# Reading a minibinder's interface with an Actinomycetes protein

The starting design is an 82-residue minibinder that rests its second and third helices against an unannotated protein from Actinomycetes, possibly a single domain of it.

Target sequence: MPPTTATLPPATTTVPPTTTTAPPPPPPPAPPVTSPPAANGTISQQNARKSASDYLEVTAFSRSGLIEQLQYEGFSGGDATFAVDSLDIDWNAQAAKSAAEYLSVTSFSRSGLVDQLIYEGFSLEQADYGVSTTGL

Starting binder sequence: MKDFIYLVEDSREIQISVLREALEKVKKNPDKKKILFKFAKAIRILAAAIEFYADGDLEKALEIFDKFEKLLKQVEKLLKEN

This is the structural model for those sequences.
Amino acid sequence: MPPTTATLPPATTTVPPTTTTAPPPPPPPAPPVTSPPAANGTISQQNARKSASDYLEVTAFSRSGLIEQLQYEGFSGGDATFAVDSLDIDWNAQAAKSAAEYLSVTSFSRSGLVDQLIYEGFSLEQADYGVSTTGL
Amino acid sequence: MKDFIYLVEDSREIQISVLREALEKVKKNPDKKKILFKFAKAIRILAAAIEFYADGDLEKALEIFDKFEKLLKQVEKLLKEN
């Protein structure tokens, strides 16, 4: 009575090569690609320029005040700056308009009105010019 | 879809709330007066929208009213952050 010898084939010894795992994760995704600016700027810059023009049509702004206002609307600082500078605005004229707007409803000393225009973001030179146009 | 008169009426409660809060904030800290000047600019923009409406330029009146609403919301945000 020969014992049945189960000759099991040896377990398949798959030598997992302990290969050095190829390292790297895939490269990070490329940064967002922007289109080259058109001659009049990107769509965002064109929209910022229209928005800046709409503001100036109805009340005076300093350069920095208008850029800040566009940023509050959600334009980037770069797009707002591009838009405002593309309009070729006469900031001395804006200071004069702002001074006149203040004087239409409120009395000011000359130095008080200059200080108010500086607070709005006009330079000293622009504020001085603007107030000089009012006869104060 | 929206009438200009309806838009003005719809913004009324926000205008009053923002003005009241801005006045209280400046009363407590006069260095915050810049917020009131932003509100005053918003009111100037609203006045211009009304003038365009009176001149019969409804499309421009609506565009300028949108600028008013955006500036008013920015003032409201400034008040809540400070």

On the binder's helix 2, F37 lies against the target's Y102 and Q116, while I45 and A48 cover the target's V58. On helix 3, the binder's K60, E63 and K67 form salt bridges, and Q74 reaches the target's Q69 and Y72.

All structures and binding outcomes here are computed by a model, not measured in an experiment. Each mutant carries replacements in the binder and is compared with the current lead, the best design up to that point.

## The outer edges of the interface

What does K34P do, early in helix 2? The mutant outperforms the starting design in silico and becomes the current lead. Proline leans on the target's Y119 just as lysine does, so the contacts leave the gain unexplained. Proline often suits a helix's first turn and may steady this one.

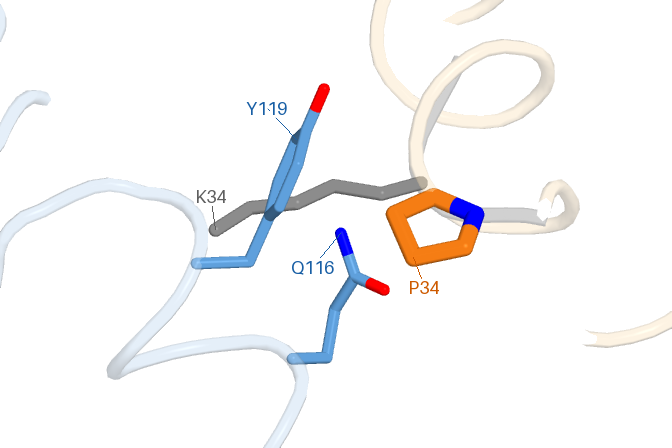
K34P near the target's Q116 and Y119, with the old binder overlaid on the new pose; the old side chain is gray, the new one orange and target residues blue. Here and below, any dashes link polar atoms that lie close in one sampled model; the description keeps to bonds found in a majority of the models.

How does Q74Y fare on helix 3? It is expected to be a stronger binder and is kept. In the current lead, glutamine only grazes the target's E68, Q69 and Y72. Tyrosine packs against E68 and Y72 and hydrogen-bonds to E68, so its broad ring and polar tip probably fit this surface better.

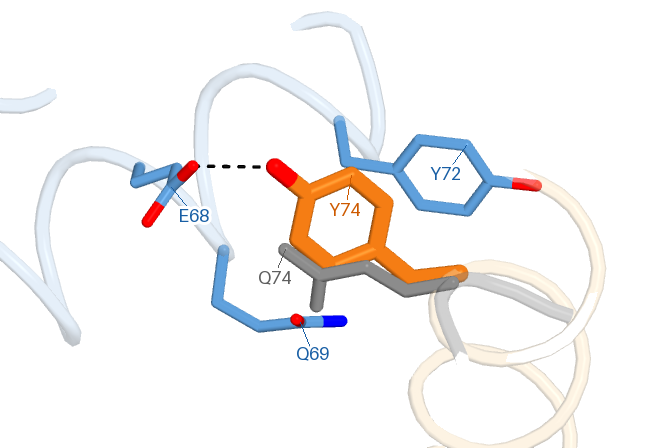
Q74Y with the target's E68, Q69 and Y72.

What about L71Y, one turn earlier? By the model, this mutant is more likely to bind, and it takes over. Tyrosine keeps leucine's contact with the target's Q69 and also reaches F61, plausibly adding useful aromatic packing. Elsewhere, the binder's K38 gains contact with the target's Y119 and a salt bridge to E120.

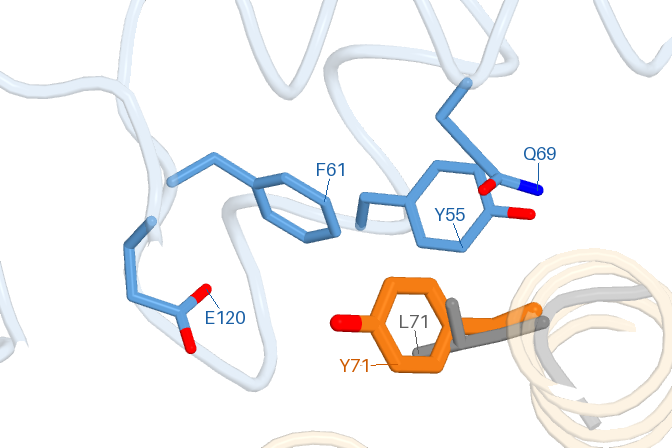
L71Y with the target's Y55, F61, Q69 and E120.

How does Y74K compare? It underperforms in silico, so tyrosine stays. Lysine forms a salt bridge with the target's E68 and still touches Y72, but gives up Q69, and the binder's I45 loses the target's Y55. Pairing charges apparently does not make up for the ring.

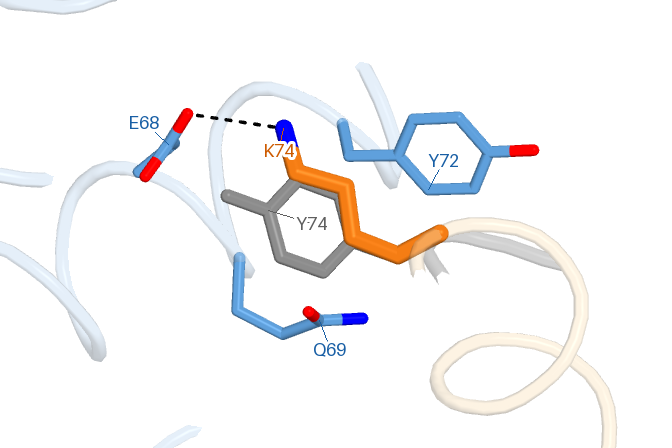
Y74K with the target's E68, Q69 and Y72.

## Around the target's V58 and F61

What follows from I64V in helix 3? A weaker binder is predicted, and the current lead stands. Isoleucine touches the target's D54 and V58, whereas the shorter valine reaches only V58. The binder's I45 also loses the target's Y55, though these losses need not be the cause.

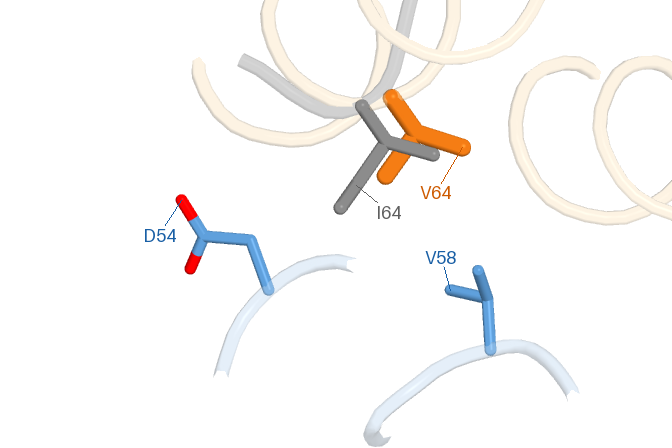
I64V with the target's D54 and V58.

How does I45W do in helix 2? The model finds it far less likely to bind, and it is dropped. Tryptophan keeps isoleucine's contacts with the target's Y55, V58 and T59 and adds F61. However, the binder's I64 loses the target's D54, and its Y71 loses Q69, suggesting that the bulky ring disturbs how helix 3 sits.

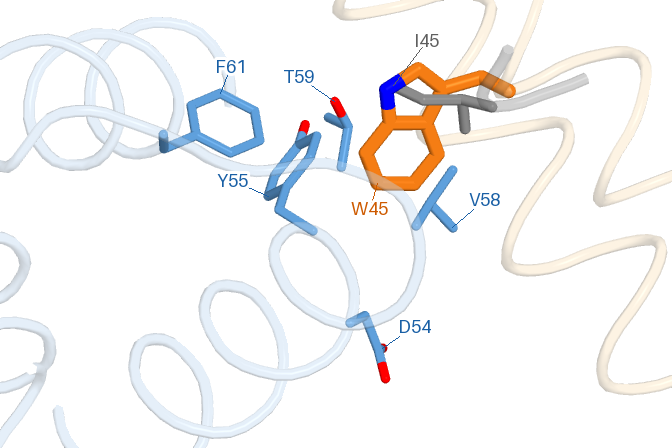
I45W with the target's D54, Y55, V58, T59 and F61.

What happens with R44I, next door? This mutant outperforms the current lead in silico and replaces it. Arginine forms a salt bridge with the target's E101, while isoleucine only brushes V58, T59 and E101. The binder's K41 now pairs with E101 instead of E120 and hydrogen-bonds to T59, although Y74 loses the target's E68. The gain may come from this rearrangement more than from isoleucine's own contacts.

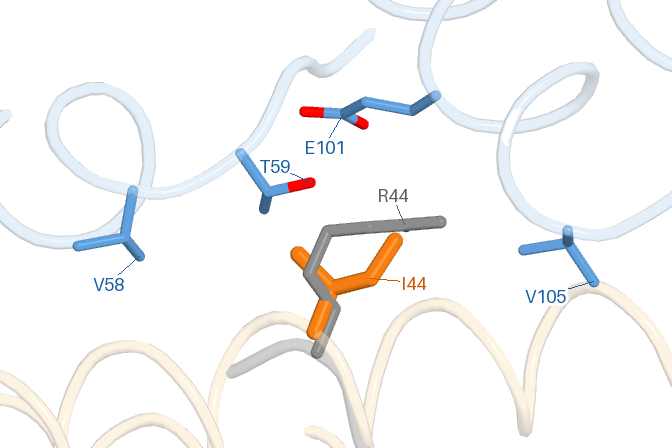
R44I with the target's V58, T59, E101 and V105.

Where does Y71E leave the design? It is expected to be a much weaker binder, so tyrosine remains. In the current lead, the ring lies against the target's Y55, F61 and Q69, while glutamate offers just a hydrogen bond to Q69. A charged group is probably a poor partner for this aromatic patch.

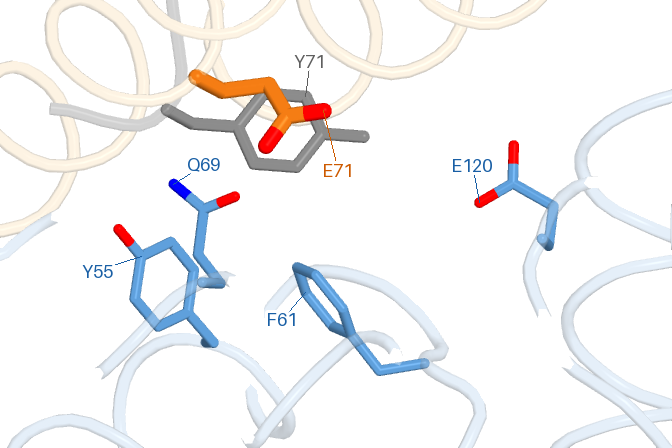
Y71E with the target's Y55, F61, Q69 and E120.

## Along the helices and at the chain's start

What is the effect of K70N in helix 3? It performs about the same in silico and is not adopted. Both residues touch the target's E73 and hydrogen-bond to Q69 through the backbone, an interaction that needs no particular side chain.

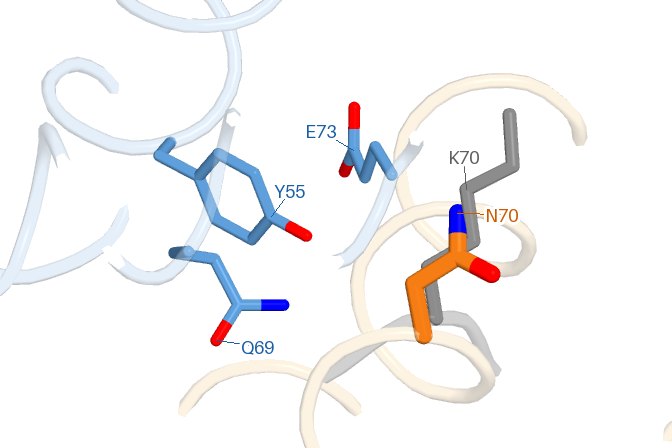
K70N with the target's Y55, Q69 and E73.

And M1D, in the binder's opening loop? Predicted binding is essentially unchanged, and methionine stays. Neither residue makes lasting contact with the target, which may be why the added charge matters little.

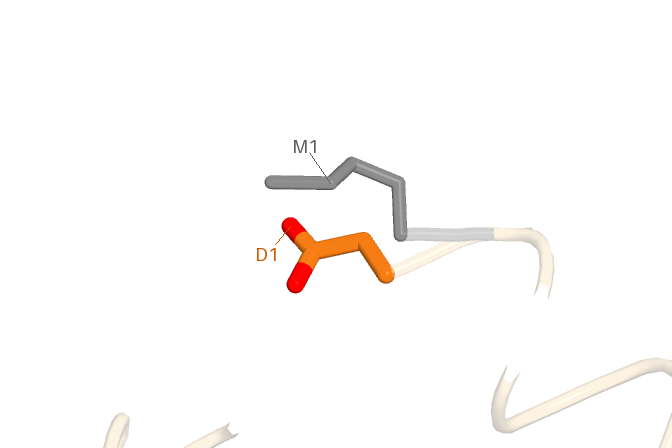
M1D, with the old binder overlaid on the new pose and no target residue close enough to draw.

What comes of F52P in helix 2? The mutant is about as likely to bind, by the model, and is set aside. Phenylalanine only skims the target's E57 and V58, and proline has no steady contact. The binder's K60 loses its salt bridge to the target's D54 but also moves away from the like-charged K50, effects that may offset each other.

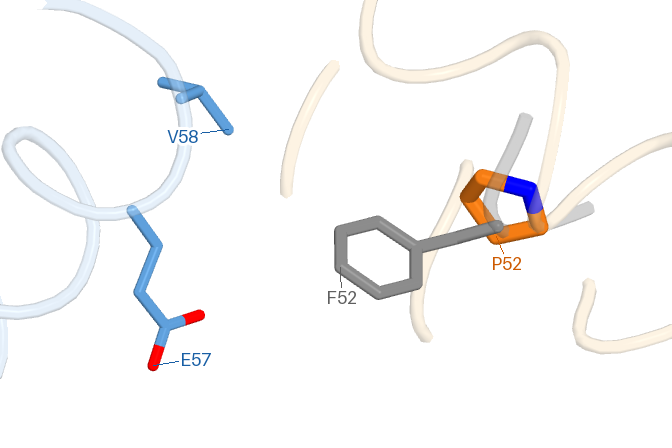
F52P with the target's E57 and V58.

## The patch around the target's Y55

How does Y71M perform? It underperforms by a wide margin in silico and is discarded. Methionine keeps the target's F61 but misses Y55 and Q69, and the binder's K67 loses its backbone hydrogen bond to Y55. Given the leucine and glutamate results, the patch seems to favor tyrosine's flat ring over greasiness alone.

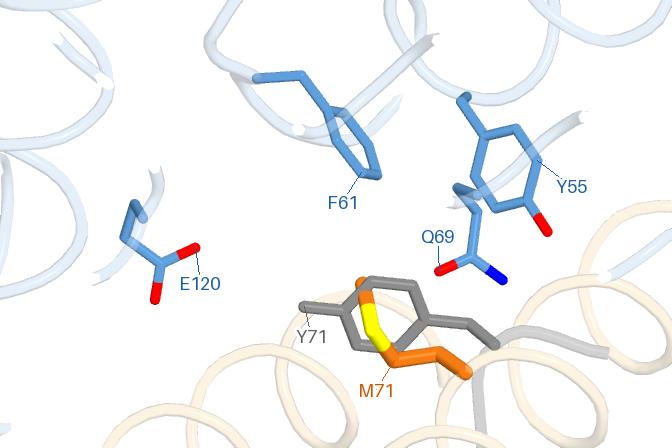
Y71M with the target's Y55, F61, Q69 and E120.

What does I45V bring? The prediction is a much weaker binder, so isoleucine is retained. Valine still meets the target's V58 and T59 but falls short of Y55, and the binder's E63 loses its salt bridge to the target's K50. Together with the tryptophan result, this suggests a site with narrow size limits.

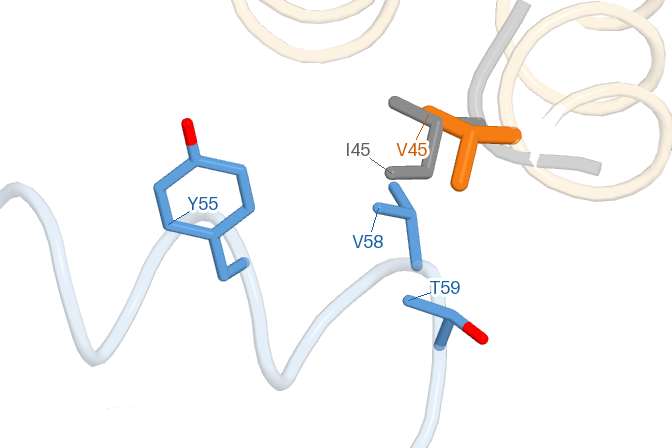
I45V with the target's Y55, V58 and T59.

What about I64A? It comes out roughly level in silico, and the current lead is kept. Alanine loses the target's D54 and scarcely reaches V58, while the binder's I44 and F52 settle against the target's E101 and E57. These gains might compensate, but the contacts do not clearly explain why alanine is tolerated when valine is not.

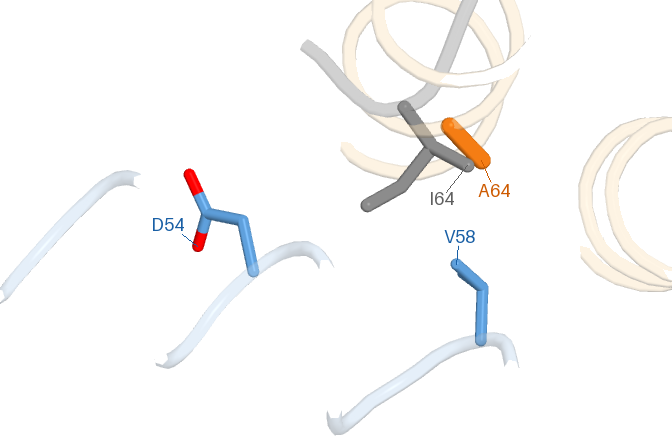
I64A with the target's D54 and V58.

## Helix 1 and the two contact helices

How do Y6E in helix 1 and K41P in helix 2 fare together? The mutant is expected to be a stronger binder, and both replacements are carried forward. Position 6 has no steady target contact either way. At 41, lysine's links to the target's T59, A60 and E101 give way to proline packing against Y102. The binder's A40 also meets Y102, I44 meets E101, and Y74 regains E68. Closer packing may help, but neither replacement can be credited alone.

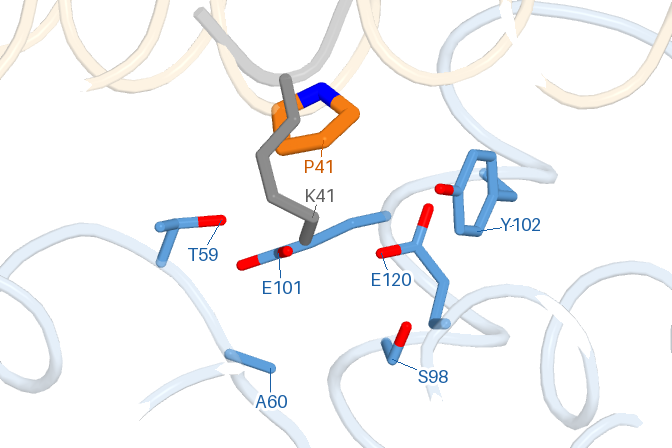
K41P with the target's T59, A60, S98, E101, Y102 and E120.

What does V26I do in helix 1? By the model it is less likely to bind, and valine stays. Neither residue has steady contact with the target, yet the binder's Y71 loses the target's Y55 and its Y74 loses E68. The larger side chain may shift the helices indirectly.

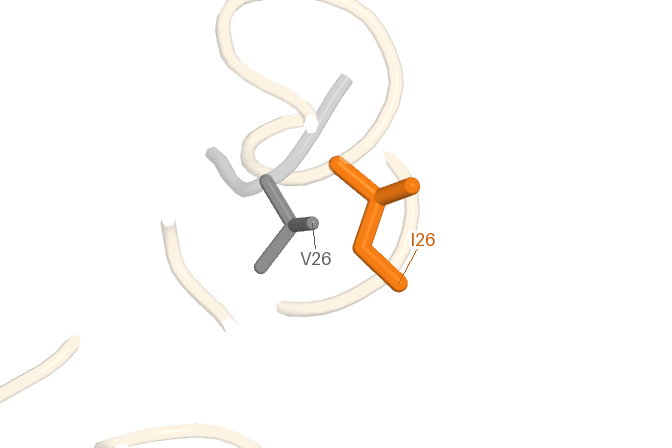
V26I, with no target residue close enough to draw.

What results from combining K73M and Y74W in helix 3? The pair underperforms heavily in silico and is not kept. Methionine touches the target's Y72 as lysine does, while tryptophan keeps Q69 and Y72 but loses E68. The binder's I45 and Y71 both lose the target's Y55, suggesting a shifted fit that cannot be pinned on either replacement.

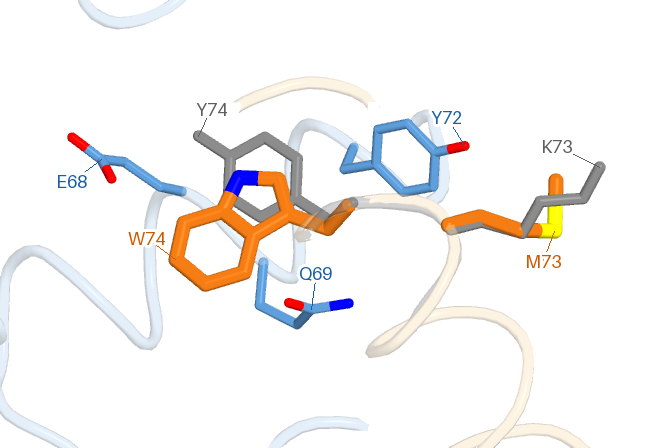
K73M and Y74W with the target's E68, Q69 and Y72, the old binder overlaid on the new pose.

## What the target asks of a binder

The best design carries Y6E, K34P, K41P, R44I, L71Y and Q74Y. It far outperforms the start in silico, and the model is confident in its interface.

Final binder sequence: MKDFIELVEDSREIQISVLREALEKVKKNPDKKPILFKFAPAIIILAAAIEFYADGDLEKALEIFDKFEKYLKYVEKLLKEN

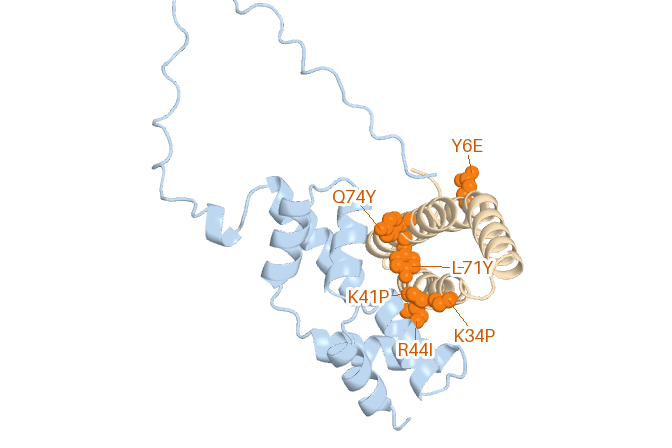
The whole final complex, with the target pale blue, the binder pale orange and side chains that differ from the start as orange spheres.

The predictions favor covering the target's Y55, V58 and F61 with a mid-sized isoleucine at binder position 45 and tyrosine at 71. They also favor tyrosine at 74, against the target's E68, Q69 and Y72. On helix 2, they prefer proline at 34 and isoleucine over arginine at 44, with proline at 41 supported only alongside Y6E.

The binder's F37 packs against the target's Y102, T106, F108 and Q116, while K38, K60, E63 and K67 supply salt bridges to the target's E120, D54 and E57, K50, and E73, respectively. None of these binder residues is varied here, so their importance is inferred from the structure.

The predictions argue against valine or tryptophan at 45, glutamate or methionine at 71, lysine at 74, valine at 64, isoleucine at 26, and K73M combined with Y74W. Overall, they favor side chains shaped to fit the target's aromatic surfaces over extra bulk or an extra salt bridge.